# Substitutions in a minibinder against a PTS EIIB type-4 domain

The binder covered a largely hydrophobic surface of the PTS EIIB type-4 domain-containing protein from Vagococcus salmoninarum, formed by strands, helices and their connecting loops and dotted with charged side chains.

Target sequence: MGEVLFAEIDAREIEEQTLVEYAQSVGSQMIYIVDKELRENHLFQKELREGLKDYDIQLKVFTEVEIMEQWELDEFGEDEVFLLLTSIAATIYCVEEDLPIPFLSLGPMPLEDDKASLLATLRFADYKPE

Starting binder, 89 residues: SFNLYEYLKNMPPEELERLMKEFGLDDEDNENLEPFTEEDRQAILESLRGLQDVLDKGPGAYTDEELREIFARAGEVAMISALKIIASQ

Predicted starting complex, target first:
Amino acid sequence: MGEVLFAEIDAREIEEQTLVEYAQSVGSQMIYIVDKELRENHLFQKELREGLKDYDIQLKVFTEVEIMEQWELDEFGEDEVFLLLTSIAATIYCVEEDLPIPFLSLGPMPLEDDKASLLATLRFADYKPE
Amino acid sequence: SFNLYEYLKNMPPEELERLMKEFGLDDEDNENLEPFTEEDRQAILESLRGLQDVLDKGPGAYTDEELREIFARAGEVAMISALKIIASQ
């Protein structure tokens, strides 16, 4: 039975090195990405897979509807995955459809003013007293 | 590339115990220690909808205190979820 080892909401541009760091942080060799635009960008997916090959990390890309269909079909088979969600909306969909997410981390948000920096900083300030 | 789960897994045990007590997870009630309960799911949805509203309206539509409360709630929900998973292992 597969499982989500870790889920991260990260709206930044997807980069090979970031994916490597994510997979290594939880000891996974399987990354699932939920991102509608990447799902249709087959050239960029190919480039990412070529870069990940040296680290023996596999990549699957879904829309939020597709990943929930895959969960309902076979509970991700035997994959133990790092789940990357690139939007809050996609994450809400998955949680509403009962995807079991044991841990959810919130990365930088694509906000465009001074409050955006404050919001990103405040995410972790409340749990790490100085 | 901050990873909250990895940070908590590598935390000294006494610091982790202090965080568990801070969030009420110090084995007072075994039912509250299970990860991803229906209560957890609803808390996650509540916090994510709050964040999505900020994105939809823009942070300029909020006071600084409102933003702090919204993100503090999201941080609390994420922390409780992570601590429950670590405690269940």

Binder helix 1 lay against target F6 and F103. Helix 3 ran along target I88, I92 and V95 and formed salt bridges with E96 and D98, while helix 4 reached target P102, F103, K115, L119 and L122.

All structures and binding changes were computed, not measured, and reflect how a predictive model judged each interface. Each variant was made from, and compared with, the best design so far, called the parent.

## R68Q

Binder R68, in helix 4, only grazed target L118. With R68Q, predicted binding was essentially unchanged relative to the parent, which was kept. The pose shifted and the glutamine found no lasting contact, suggesting that the arginine had contributed little.

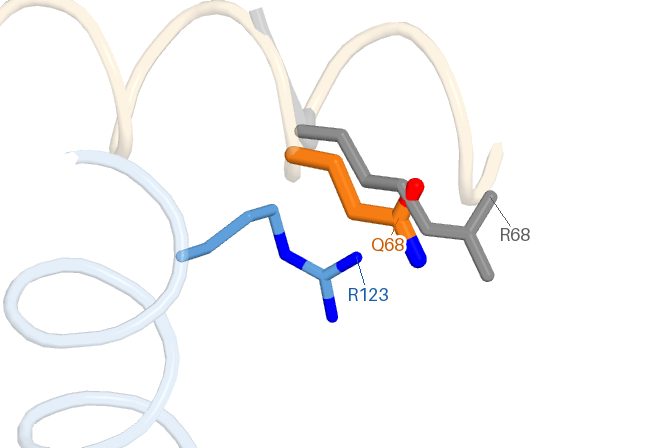
R68Q near target R123, with the old binder laid onto the new pose; close-ups show the old side chain in gray, the new in orange and target residues in blue. Throughout, dashed lines are the polar contacts of just the one model drawn; the text counts only contacts that most of the models share.

## E6Y and R49M

Binder E6, in helix 1, brushed target S25, and R49, in helix 3, formed a salt bridge with target E96. Set against the parent, the double substitution was computed to be about equivalent and was not retained. In a shifted pose, Y6 still brushed S25, M49 rested on target I92, and binder F71 gained target A120. New nonpolar contacts may have offset the lost charge pair.

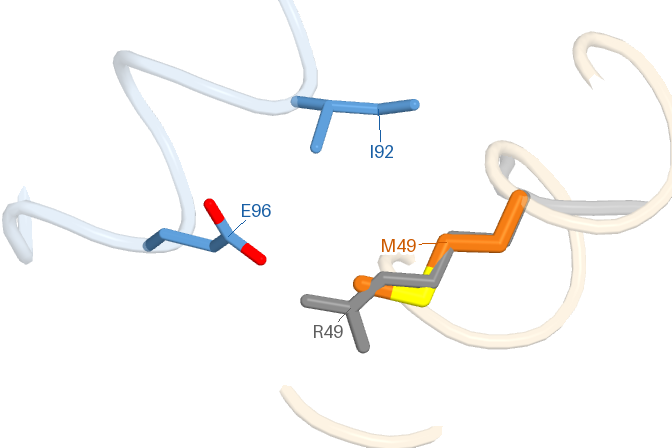
R49M with target I92 and E96.

## A74Q

Binder A74, in helix 4, had no consistent contact with the target. With A74Q included, the binder was expected to underperform the parent, so alanine stayed. The variant could not be placed reliably on the target, leaving no contacts to explain the result.

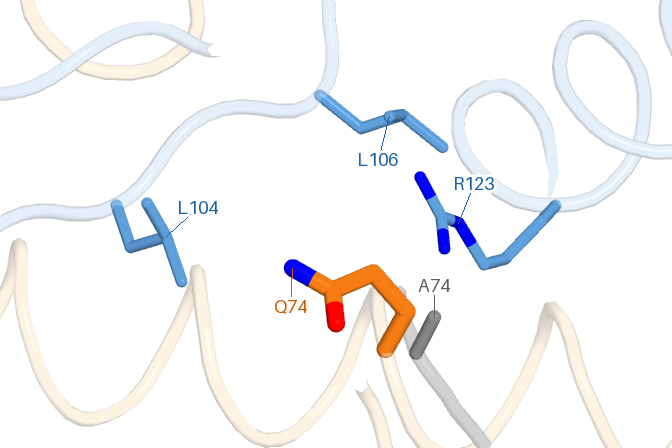
A74Q with target L104, L106 and R123.

## F36R

The binder loop residue F36 lay against target P100 and I101. For the F36R variant, predicted binding persisted about unchanged, and the parent stood. Arginine contacted target P100 and P102, so its long hydrocarbon stem may have stood in for the ring.

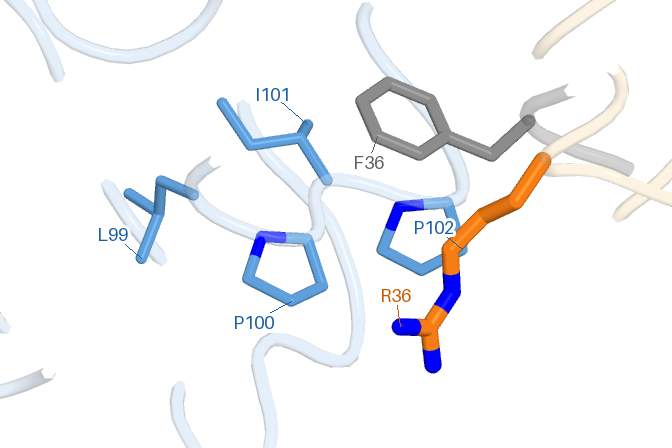
F36R with target L99, P100, I101 and P102.

## Y5F

Binder Y5, in helix 1, sat against target F6 and F103. Y5F appeared to have little effect on modelled binding and was not adopted. Phenylalanine kept both contacts, implying that the hydroxyl was dispensable on this aromatic patch.

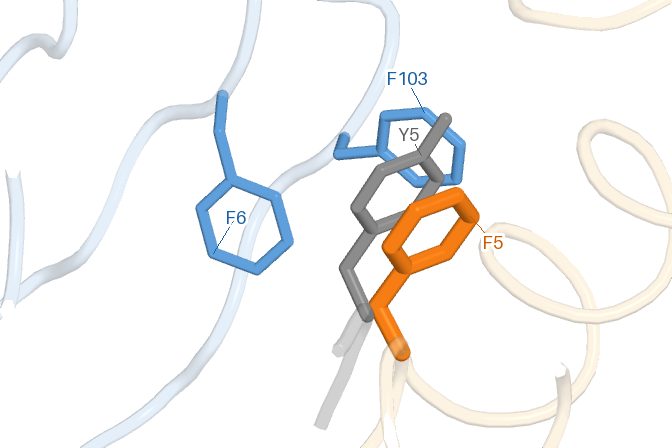
Y5F with target F6 and F103.

## L8M and L45F

Binder L8, in helix 1, had no stable target contact, whereas L45, in helix 3, nestled among target I92, V95 and E96. The double mutant was predicted to bind far less avidly than the parent and was discarded. No reliable pose emerged. A rigid ring may have fitted the leucine's site poorly, but neither substitution was tested alone.

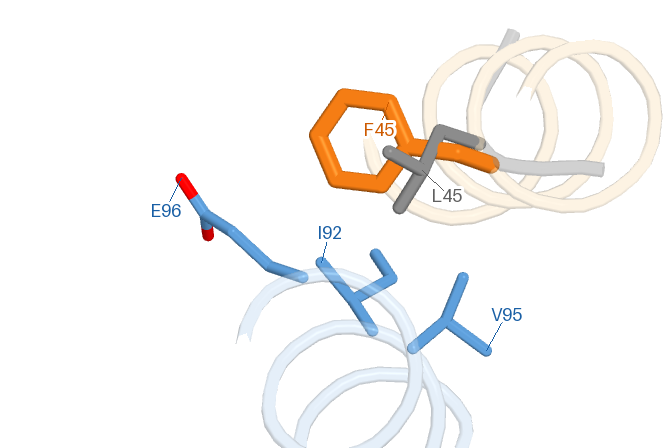
L45F with target I92, V95 and E96.

## F2H and I44Q

Binder F2, in the opening loop, skimmed target S105 and R123, and I44, in helix 3, contacted target V95. With F2H and I44Q, predicted binding was greatly improved, and this variant became the parent.

H2 made no persistent contact. Q44 kept V95, reached target L104 and hydrogen-bonded to the backbone of target I101, while binder Q52 gained target I92. Glutamine can lay its methylenes against nonpolar groups while its amide satisfies an exposed backbone. That is a plausible explanation, although the gain belonged to the pair.

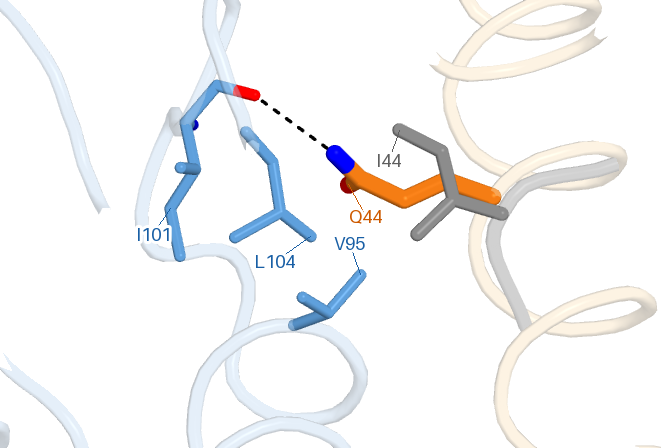
I44Q with target V95, I101 and L104.

## A74Q alongside H2 and Q44

Binder A74, which had lacked a regular target partner in the starting design, was again replaced by glutamine. Against the new parent, A74Q was computed to be better and was carried forward.

Q74 lightly touched target L104 and L106. The pose shifted, bringing binder L4 onto target F6 and binder E38 near the like-charged target D98, while binder F23 and M79 left target Y127. The benefit may have come from this repositioning. The same substitution had opposite outcomes in two parents, so its value apparently depended on H2, Q44 or both.

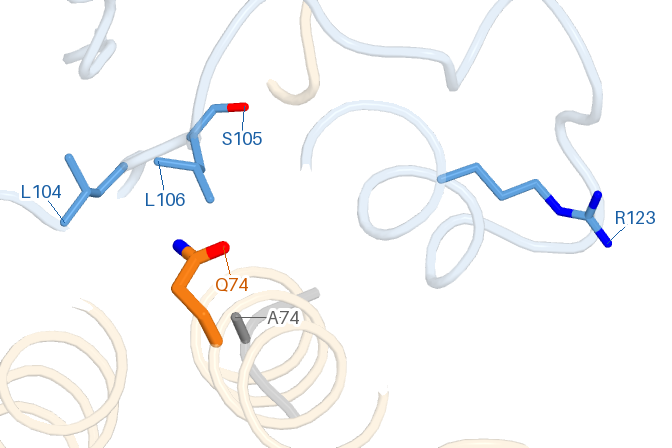
A74Q with target L104, S105, L106 and R123.

## L45Y and E76D

Binder L45 contacted target I92, V95 and E96, while E76, in helix 4, had no settled partner. With L45Y and E76D present, the binder was expected to fall short of the parent, and both were dropped. Y45 kept those neighbours and hydrogen-bonded to E96, but the pose moved and binder R41 lost its bond to the V95 backbone. Both variants with a ring at position 45 fared worse, hinting at a size limit, though each carried a second substitution.

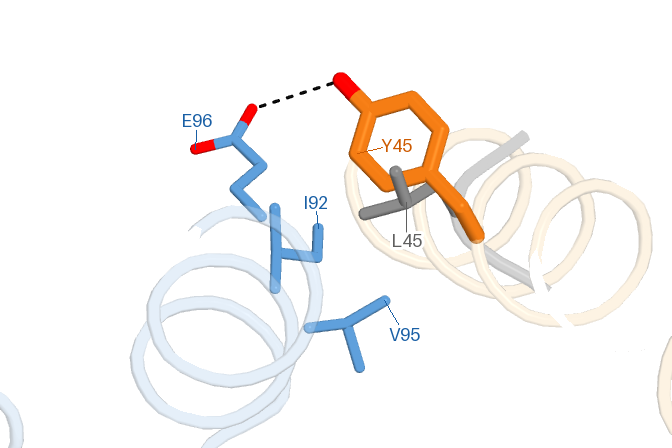
L45Y with target I92, V95 and E96.

## F36G

In this parent, binder F36 covered target P100, I101 and P102. For the F36G variant, predicted binding deteriorated, so phenylalanine remained. Glycine held none of these contacts, and the shifted pose also parted binder Q44 from target V95. Since arginine had been tolerated earlier, the position seemed to need a substantial side chain, though not necessarily a ring.

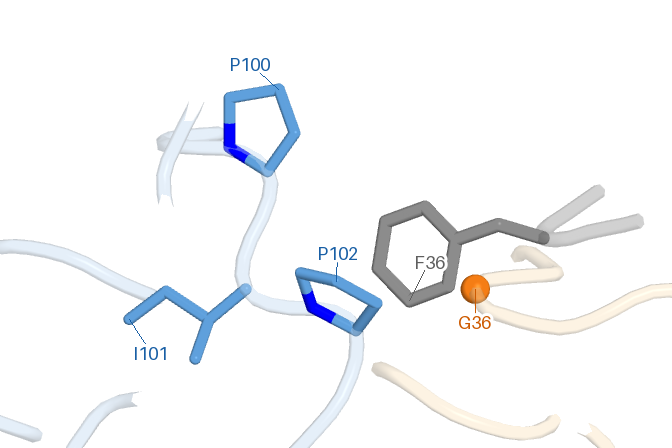
F36G with target P100, I101 and P102.

## R18Y and A72F

Binder R18, in helix 2, made no sustained target contact, and A72, in helix 4, grazed target L119 and L122. Together, R18Y and A72F appeared to leave modelled binding much the same, and neither was kept. In an altered pose, Y18 met target P129 and F72 met target R123 and Y127. Added contact near the end of the target chain apparently offered little net benefit.

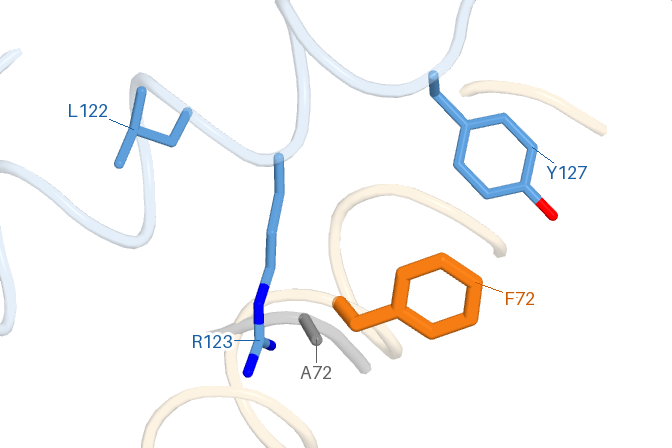
A72F with target L122, R123 and Y127.

## E6S

Binder E6 made only glancing contact with target S25. The E6S mutant was predicted to bind much as the parent did and was set aside. The pose shifted and serine hydrogen-bonded to the S25 backbone, perhaps gaining little because such a bond replaces others with water.

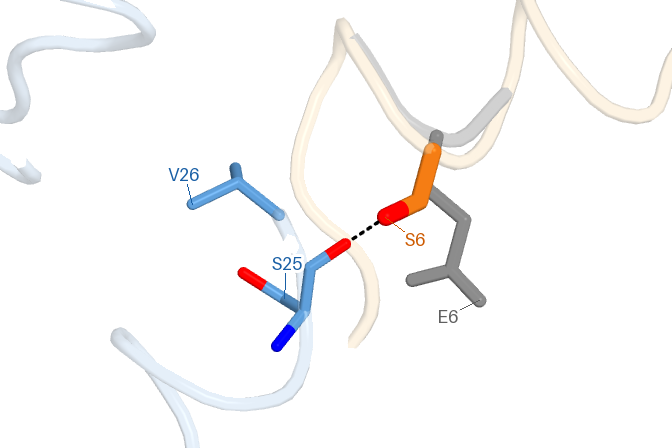
E6S with target S25 and V26.

## Q74K

Binder Q74 lay just within reach of target L104 and L106. With Q74K, predicted binding was weakened relative to the parent, which was retained. Lysine leaned on L106 and the pose changed, adding contacts around target K115 but separating binder Y5 from target V26 and binder I86 from target F103. A charge beside these leucines may have been costly.

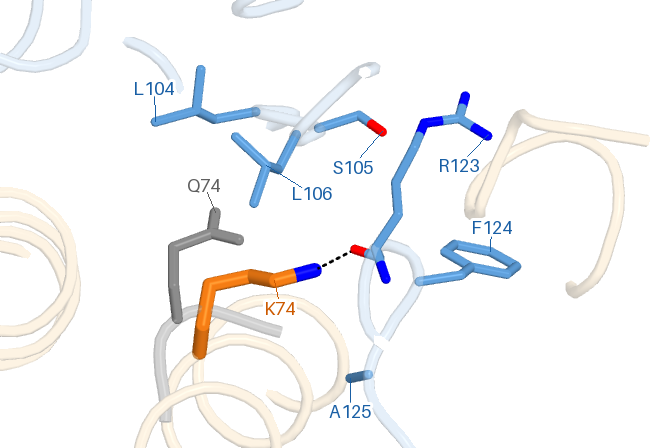
Q74K with target L104, S105, L106, R123, F124 and A125.

## S81Y

Binder S81, in helix 4, brushed target P102. Compared with the parent, S81Y was computed to be worse and was rejected. Tyrosine only skimmed target I101 and P102, and in the shifted pose binder Q44 lost its bond to the I101 backbone. The bulky ring may have disturbed the fit along this loop.

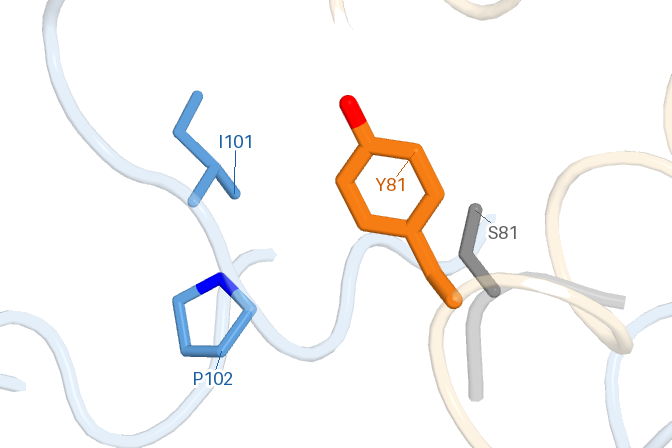
S81Y with target I101 and P102.

## E76K

Binder E76 had no regular partner on the target. As long as E76K was included, the binder was expected to trail the parent, so glutamate stayed. Lysine also found no partner, but the pose moved, and binder N3 lost target F6 and S25. Local contacts did not explain the result, though the charge reversal may have acted indirectly.

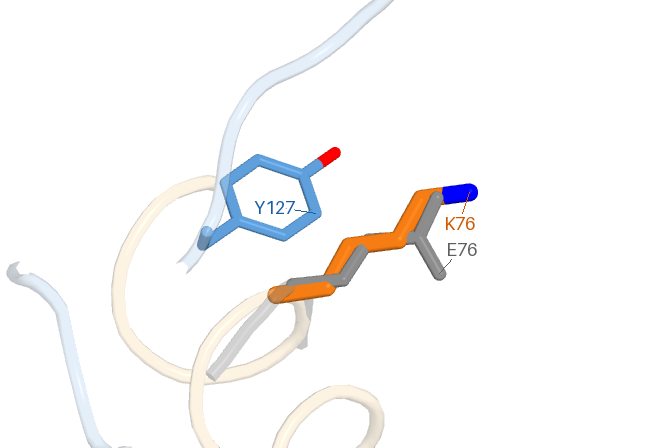
E76K near target Y127, with the old binder laid onto the new pose.

## Q74V and A87K

Binder Q74 lightly touched target L104 and L106, while A87, also in helix 4, had no stable contact. For the double variant, predicted binding declined, and the parent was kept. V74 rested on L106 and K87 found no partner. As with Q74K, binder Y5 lost target V26 and binder I86 lost target F103, suggesting that glutamine helped maintain the pose, although A87K could have contributed.

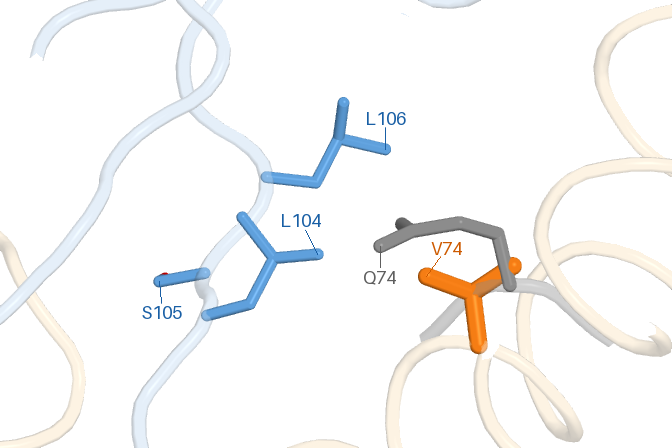
Q74V with target L104, S105 and L106.

## L4G

Binder L4, in helix 1, lay against target F6, M109 and L111. L4G appeared to have no clear effect on modelled binding and was not taken forward. Glycine merely grazed target F6 and F124, but the binder resettled, with its L8 on target F103 and F124 and its F23 on target Y127. These contacts may have compensated for the missing leucine.

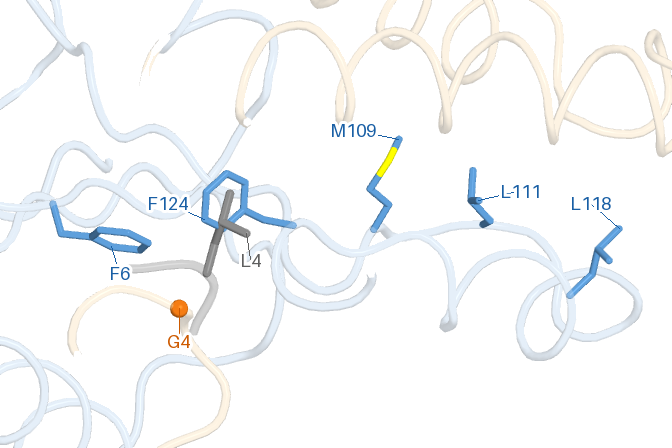
L4G with target F6, M109, L111, L118 and F124.

## I85Y

Binder I85, in helix 4, sat on target P102 and F103. The I85Y mutant was predicted to bind more avidly than the parent and replaced it. Tyrosine preserved both contacts and hydrogen-bonded to target E3, probably suiting a nonpolar patch with a carboxylate at its edge. The pose also shifted, moving the hydrogen bond of binder R41 from the backbone of target V95 to that of E96 and bringing binder L67 onto target L119.

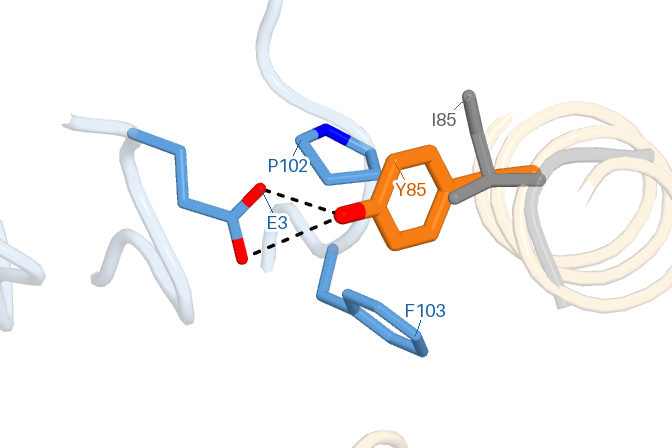
I85Y with target E3, P102 and F103, the old binder laid onto the new pose.

## R41K

Binder R41, in helix 3, formed a salt bridge with target D98 and a hydrogen bond to the backbone of target E96. With R41K, predicted binding was about level with the parent, so arginine remained. Lysine preserved both interactions and lay against target V95 and E96, although binder Q44 lost its bond to target I101. Either positive side chain seemed adequate.

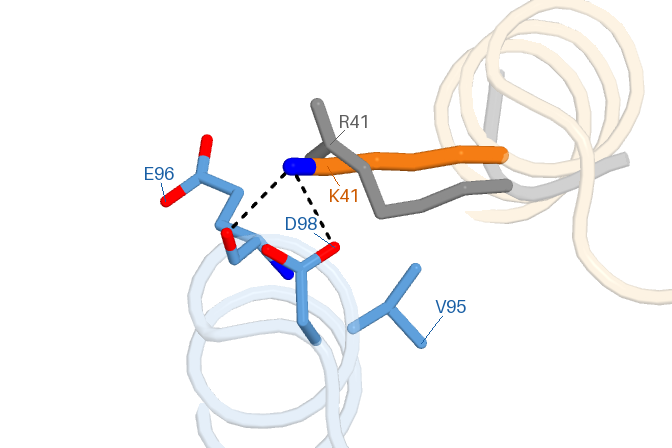
R41K with target V95, E96 and D98.

## What the predictions favored against this target

The best design carried F2H, I44Q, A74Q and I85Y. Its interface was modelled with confidence, and its predicted binding was far better than that of the start.

Final sequence: SHNLYEYLKNMPPEELERLMKEFGLDDEDNENLEPFTEEDRQAQLESLRGLQDVLDKGPGAYTDEELREIFARQGEVAMISALKYIASQ

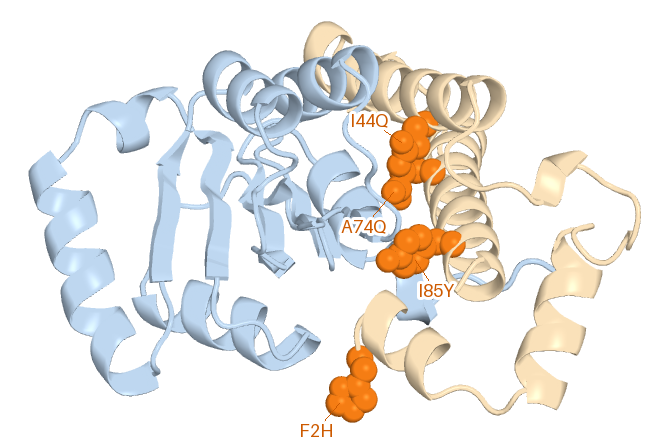
The final complex, with the target in pale blue, the binder in pale orange and side chains that differ from the start as orange spheres.

The predictions favored a nonpolar core, with binder L45, L48, L51 and L55 along the target's I88 to V95 helix and nearby strand, and binder F71 on target L106, L119 and L122. Of these, only position 45 was varied. Either aromatic residue tried at binder position 5 suited target F6 and F103, position 36 called for a large side chain beside target P100, and either positive residue at 41 paired with target D98.

Around that core, they favored neutral side chains able to form hydrogen bonds. In the final model, binder Q44 bonded to the backbone of target I101, Q74 to that of target L104, and Y85 to target E3. Q44 was tested only together with H2, and Q74 helped only once both were present.

The predictions argued against binder glycine at 36, lysine at 74 or 76 and tyrosine at 81. Less certainly, because they came with second substitutions, rings at 45 and valine at 74 were also disfavored. An added contact alone was often not enough, and the favored designs kept their nonpolar core while reaching nearby polar groups on the target.